# A nanobody on the sheet of a bacterial N-acetyltransferase

The surface this nanobody covers is a stretch of β-sheet and neighbouring loops on a bacterial N-acetyltransferase. It offers a mixture of greasy, polar and charged side chains.

Target sequence: MTIQQSDDGKHGTFQLFEGKVLAGEMAYTWAGDEMLIIDHTDVNEDFRGQGVGRKLLDELIAFVRERQVKVIPLCPFAKSVFDKDPSIRDVLKV

Starting nanobody: EVQLVESGGGLVQPGGSLRLSCAASGRTDILSFMAWFRQAPGQEREFVAGIFVEIGVTLYADSVRGRFTNSRDNSKNTLYLQMNSLRAEDTAVYYCAAIRKGGKSGRYDAERYNYWGQGTLVTVSS

A model of the two together, with the target as the first chain:
């Protein structure tokens, strides 16, 4: 499985592929230069139960840590992961 | 079933200020994002400023950042745009717009908006 990122400076996505098949997508919106809003996560029904959402979130977390950007998880999936895992809360906008 | 009504447009000199209001009525509980767009003659509609209804975070176009302030009064379902340091290039019809809950990314793109007001004209001229 490979993750691809697309970002036009206003909006972006992380997409997880198995071969040519899209397994899932996590989309975000920039709010200024130093904050991202995690908008939604869509997981292909055929890939449910394979940790697709968490893999996408982990890649987004790596991206924002490298750039010292904070996130607000509007997406319910992402919010639930941040609620349960204190190890990634360093990127949350307080 | 959502109505958006803009007000506050007018004629103002360069360097002046105006405050636009957008009153939302009807099924406002289904809105996730509210924004201002503007359209000058011969140009496409341009995103100006918007706000995530649930979390209160505001987005600004680069051309207005630092000069315009977007805010929302939850008790009145009213979106405000305080426009300061106005320039001739800010002359346009300003539209209030909103996106329904369940919307995706693309909040800067006019095509994603479900509801639109009628517009209010802002003219910046001597």
């Amino acid at each position: 499985m490979t993750i691809q990122q697309s970002d036009d400076g206003k909006h972006g996505t992380f997409q997880l592929f198995e071969g040519k098949v899209l397994a899932g997508e996590m989309a975000y919106t920039w709010a200024g230069d130093e904050m991202l809003i995690i908008d939604h996560t869509d997981v292909n029904e055929d890939f449910r139960g394979q940790g697709v959402g968490r893999k996408l979130l982990d890649e987004l977390i790596a991206f924002v840590r490298e750039r010292q950007v904070k996130v607000i998880p509007l997406c319910p999936f992402a919010k639930s992961v941040f609620d349960k895992d204190p190890s990634i809360r360093d990127v949350l906008k307080v | 079933e959502v109505q958006l009504v803009e007000s506050g447009g007018g004629l103002v000199q360069p360097g002046g200020s105006l405050r636009l209001s957008c009153a939302a009525s009807g099924r406002t509980d289904i809105l996730s994002f509210m924004a201002w767009f503007r359209q000058a003659p011969g140009q496409e509609r341009e995103f100006v400023a918007g706000i995530f209804v649930e979390i209160g975070v505001t987005l600004y176009a680069d051309s207005v950042r630092g000069r315009f302030t977007n805010s929302r009064d939850n008790s009145k379902n009213t979106l405000y745009l305080q426009m300061n340091s106005l320039r001739a290039e800010d002359t346009a019809v300003y539209y209030c717009a909103a996106i329904r809950k369940g919307g995706k990314s693309g909040r800067y793109d006019a095509e994603r908006y479900n509801y639109w007001g009628q517009g209010t004209l802002v003219t910046v001229s001597s």

Residues are numbered sequentially along each chain, without an antibody numbering scheme. Every structure and outcome here comes from computation, and no affinity has been measured.

At the start, the binder's CDR2 loop lies over target T29, A31, I37 and L74, while CDR3 reaches target K10, H11, W30, D39 and H40. Each variant is built on the baseline, the best design so far, and compared with it. All substitutions are in the binder.

## The sheet around target T29 and D39

With F52Y, the binder is predicted to hold the target much more firmly. In CDR2, F52 rests against target T29, I37 and L74. Tyrosine keeps the packing on I37 and L74 and adds hydrogen bonds to T29 and D39. The residues differ only by a hydroxyl, so the gain probably comes from giving those polar neighbours a partner while the ring stays on the greasy patch. This becomes the baseline.

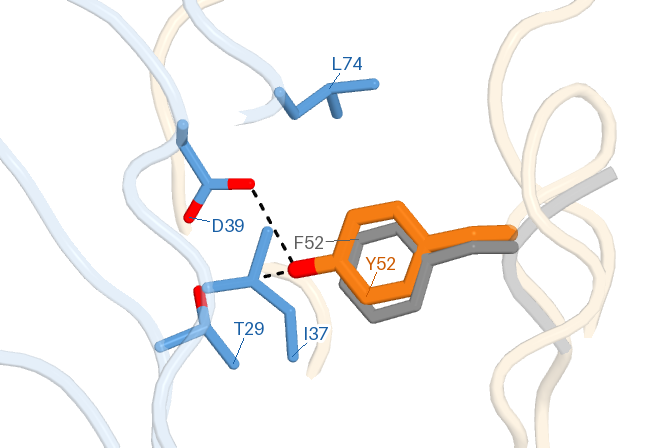
F52Y beside target T29, I37, D39 and L74, with the old side chain in gray, the new one in orange and target residues in blue. Here and below, any dashes link polar atoms that lie close in one sampled model; the discussion ignores those that don't recur across predictions.

With Y52F/R107Y/D109E, modelled binding is far less tight. Position 52 loses its hydrogen bonds. In CDR3, Y107 replaces arginine's salt bridge to target D39 with a hydrogen bond and loses the backbone bond to H11, while position 109 drifts from its faint contact with H11. Removing the hydroxyl at 52 likely hurts, but the other substitutions may share the blame.

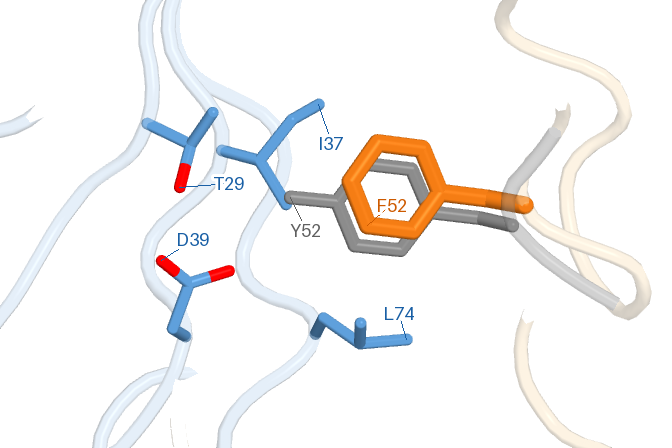
Y52F with target T29, I37, D39 and L74.

Judged against the baseline, L59F sharply diminishes predicted binding. L59, in CDR2, sits against the small target residue A31. With phenylalanine there, no reliable bound arrangement emerges. The larger, rigid ring may simply not fit.

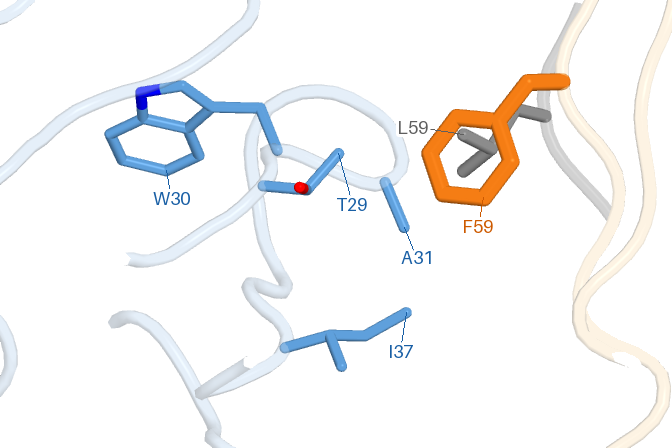
L59F with target T29, W30, A31 and I37.

For S32Y/G106R/N114H, the computed verdict is improved binding. S32 in CDR1 has no lasting contact, whereas Y32 hydrogen-bonds to target D39 and packs against L74, much as Y52 does. In CDR3, G106 only grazes target H11, while R106 lies against it and forms a salt bridge with D8. Position 114 stays out of contact. Nearby, binder I55 and V57 gain packing on target I72, M35 and I37. Both Y32 and R106 are plausible contributors, and all three substitutions enter the baseline.

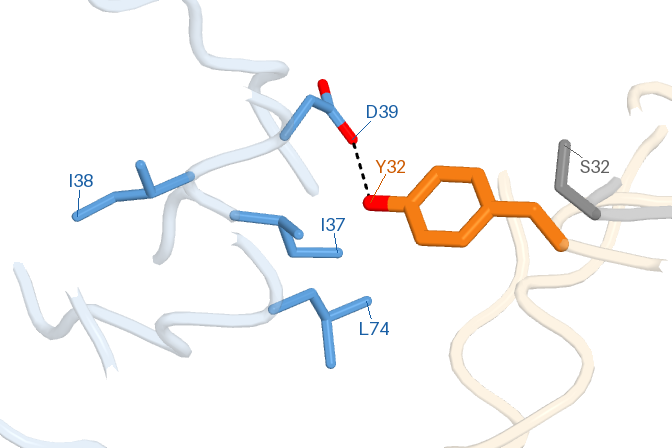
S32Y with target I37, I38, D39 and L74.

Y32D/Y52T/L59D is expected to bind far more loosely than the baseline. It removes the tyrosines that bond to target D39 and the leucine on A31, and the complex can no longer be modelled with confidence. Lost packing and an acid placed near D39 are reasonable suspects, though their effects cannot be separated.

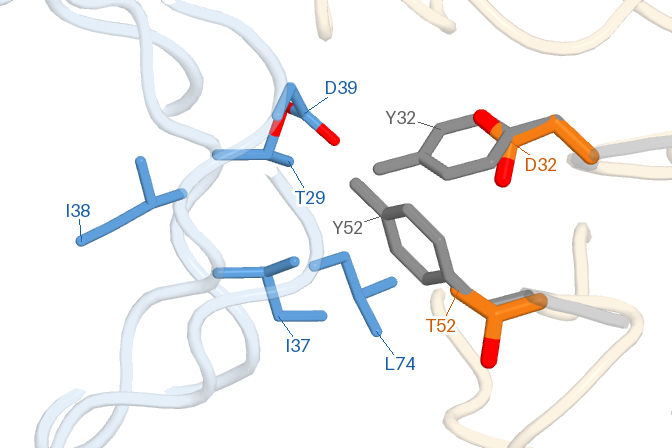
Y52T and Y32D laid onto the earlier design's pose, with target T29, I37, D39 and L74.

## CDR3 along target H11 and H40

Carrying Y108D, the binder is predicted to be about as strong as the baseline. Y108 lies against target K10 and H11. Aspartate keeps only the H11 contact, but binder D62 picks up a salt bridge to K10, which may compensate. The baseline keeps tyrosine.

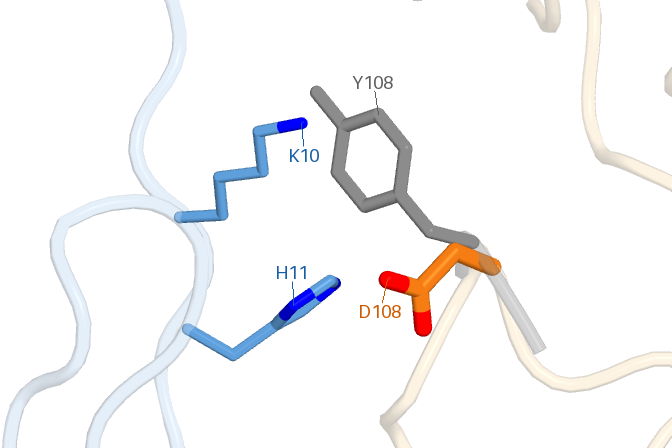
Y108D with target K10 and H11.

With Y108F, the binder is expected to hold the target less firmly. Phenylalanine stays on target K10 but loses H11. Since aspartate is tolerated and phenylalanine is not as good, a polar group may matter more than a ring beside these polar residues.

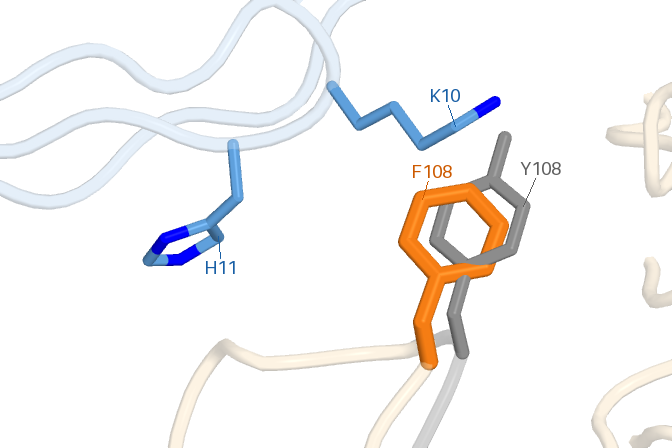
Y108F with target K10 and H11.

With K104I, the model has the binder binding much less tightly. K104 packs against target H40 and forms a salt bridge with D42, while isoleucine keeps neither contact. A short, branched hydrocarbon seems a poor substitute for a long, charged side chain at this polar edge.

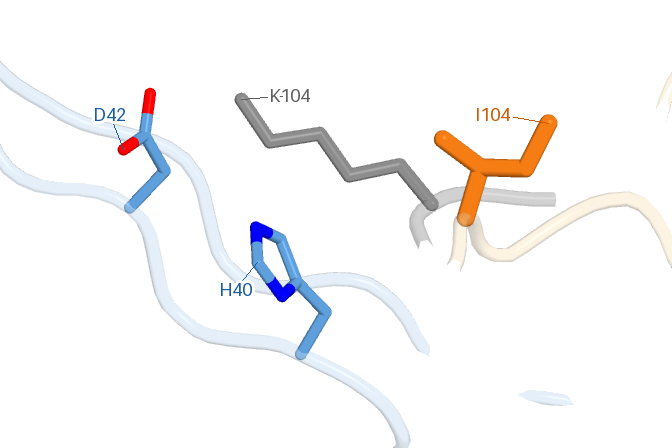
K104I with target H40 and D42.

Relative to the baseline, R106Y brings no real change in predicted binding. Tyrosine still lies against target H11 and swaps the salt bridge to D8 for a hydrogen bond. Positive charge therefore looks dispensable here, although the baseline retains arginine.

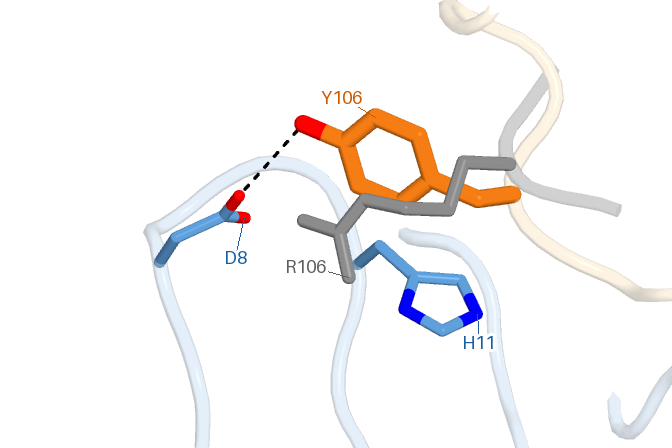
R106Y with target D8 and H11.

## CDR2 and CDR3 around the sheet

For V57Q/L59Q/R106F, computed binding worsens greatly. V57 in CDR2 packs on target M35 and I37, and glutamine gives up M35 for A31. Q59 only brushes T29, W30 and A31, and F106 loses both D8 and H11. Binder R65 also ends up near the like-charged target K10. Polar amides may suit the greasy CDR2 contacts poorly, but no single substitution can be held responsible.

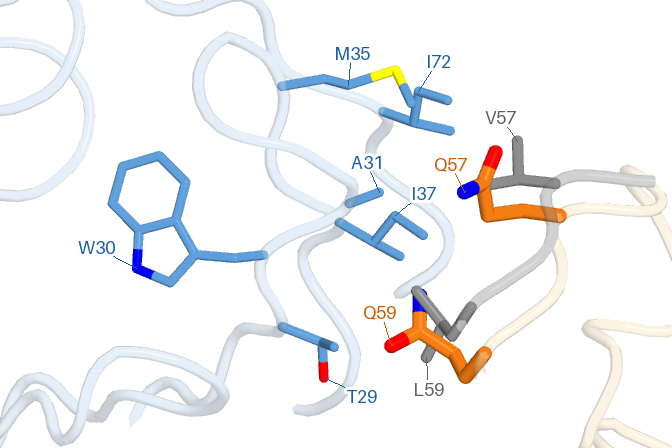
V57Q and L59Q with target T29, A31, M35 and I37.

R112Y is predicted to bind more tightly than the baseline. Neither residue at this CDR3 position makes a stable contact with the target. Elsewhere, binder G103 gains a backbone hydrogen bond to target H40, Y52 packs on D39 and R107 packs on T29. Meanwhile K104 loses its salt bridge to D42, and R107 and Y108 lose contacts with H11. The substitution may reshape the loop, though the contacts give no clear explanation. It joins the baseline.

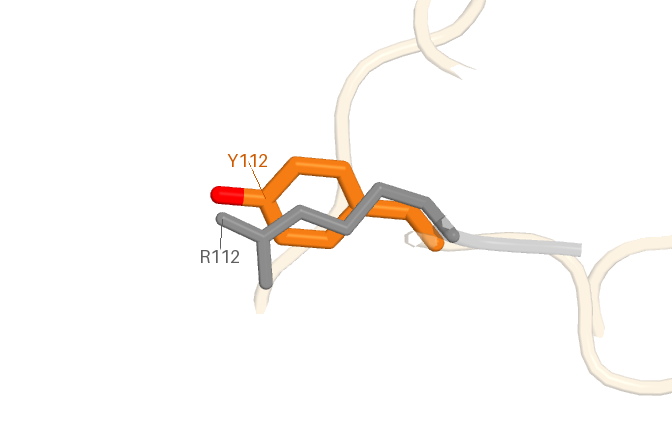
R112Y, with no target residue close enough to be drawn.

Carrying Y32F/V57N/Y108T, the binder is expected to be far weaker. These substitutions remove the hydroxyl that bonds to target D39, put an amide where valine meets M35 and I37, and take away the ring lying on K10. No convincing pose results, and any of them could be at fault.

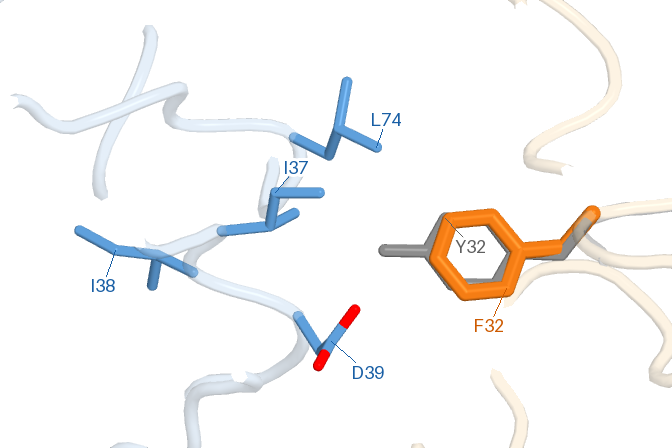
Y32F laid onto the earlier design's pose, with target I37, I38, D39 and L74.

With I55V/S105W/Y108K, the predicted hold on the target is much less firm, and the binder's placement becomes uncertain. Valine shortens the CDR2 side chain that packs on target I72 and L74. Tryptophan adds bulk where serine skims H11, and lysine brings a positive charge to the position facing K10. Lost packing, crowding and repulsion are all possible causes.

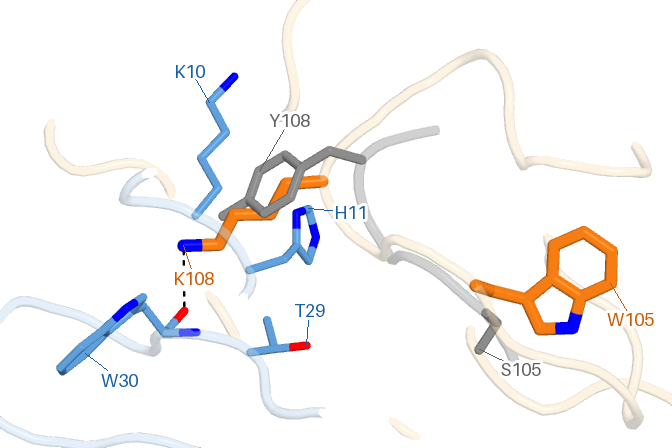
Y108K and S105W with target K10, H11, T29 and W30.

## Target H11 and the patch around I37

With R106K, the binder is modelled as binding about as tightly as before. In the current baseline, R106 lies against target H11 without the earlier salt bridge to D8. Lysine's long chain makes the same contact, which seems to be enough. Arginine stays.

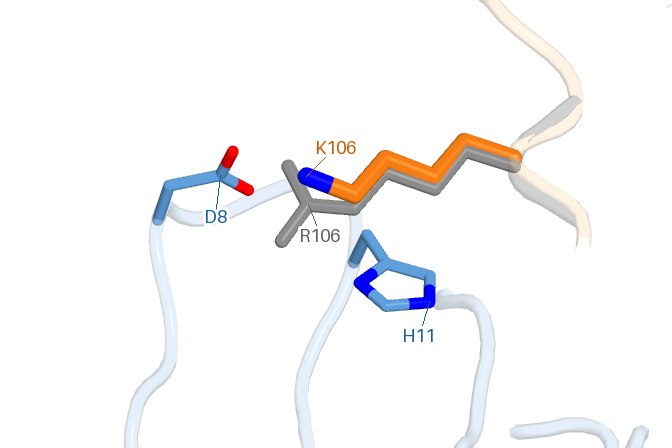
R106K with target D8 and H11.

Compared with the baseline, Y52W greatly reduces predicted binding. Tryptophan still hydrogen-bonds to target D39 and packs on I37 and L74, but it only leans on T29 instead of bonding to it, and it extends to A31. Binder V57 loses I37, G103 loses H40 and R106 loses H11. The larger ring probably displaces its neighbours while missing a bond that tyrosine makes.

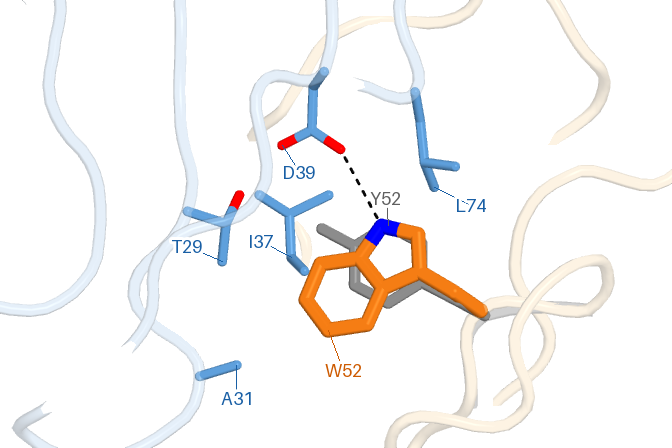
Y52W with target T29, A31, I37, D39 and L74.

For R106G, the computed verdict is worse binding. Glycine hardly reaches target H11, and binder G103 loses its bond to H40. A restored salt bridge from K104 to target D42 and a hydrogen bond from S105 to H11 do not make up the difference. This reversal isolates position 106 and suggests that arginine earned part of the earlier joint gain, by covering H11 or by restraining the loop.

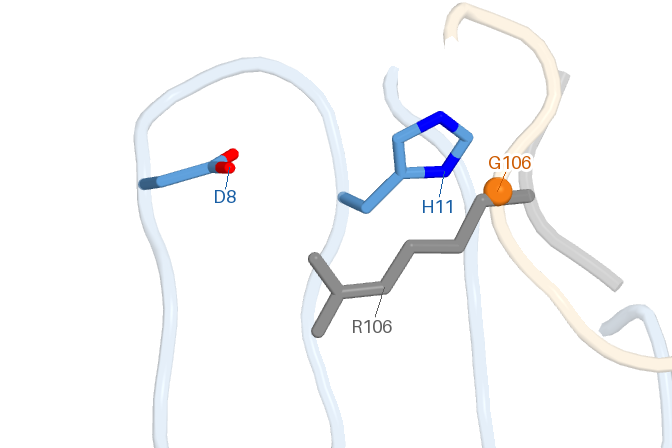
R106G with target D8 and H11.

V57K is expected to bind far more loosely than the baseline. Lysine still touches target M35 but loses I37, and binder G103 again lets go of H40, although CDR3 gains other contacts. A charged side chain is probably a poor match for the greasy spot that valine fills.

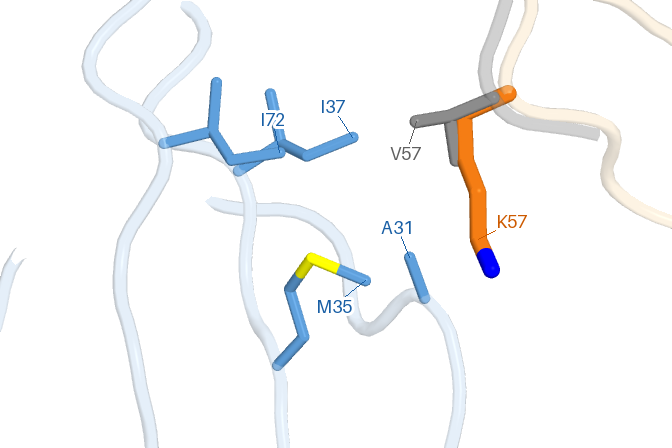
V57K with target A31, M35, I37 and I72.

## What this surface asks of a binder

The best design carries S32Y/F52Y/G106R/R112Y/N114H. Its interface is modelled with confidence, and its predicted binding is far better than that of the starting nanobody.

Final nanobody: EVQLVESGGGLVQPGGSLRLSCAASGRTDILYFMAWFRQAPGQEREFVAGIYVEIGVTLYADSVRGRFTNSRDNSKNTLYLQMNSLRAEDTAVYYCAAIRKGGKSRRYDAEYYHYWGQGTLVTVSS

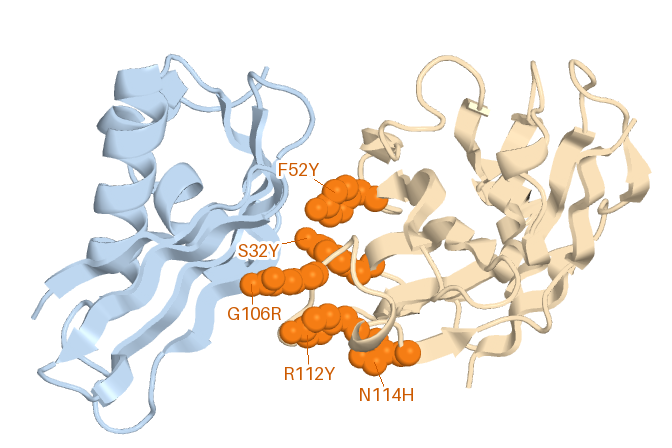
The whole final complex, with the target in pale blue, the binder in pale orange and side chains that differ from the start as orange spheres.

The predictions favor tyrosines at binder positions 32 and 52, with hydroxyls directed at target D39 and rings against L74. The evidence is strongest for Y52, which also bonds to T29 and does much better than phenylalanine or tryptophan. Around them, the models favor modest aliphatic side chains: V57 on target M35 and I37, L59 on A31, and I55 on I72 and L74, though I55 is never tested alone.

In CDR3, position 106 does best with a sizeable side chain that has a polar end and lies against target H11; arginine, lysine and tyrosine are comparable. Position 108 accepts tyrosine or aspartate, and position 104 prefers lysine to isoleucine. The favored loop also sets the backbone of G103 against target H40 and R107 against T29, and it carries Y112 away from the contact surface.

The predictions argue against larger rings at 52 or 59, a lysine at 57, glycine at 106, and the purely hydrophobic replacements tried at 104 and 108.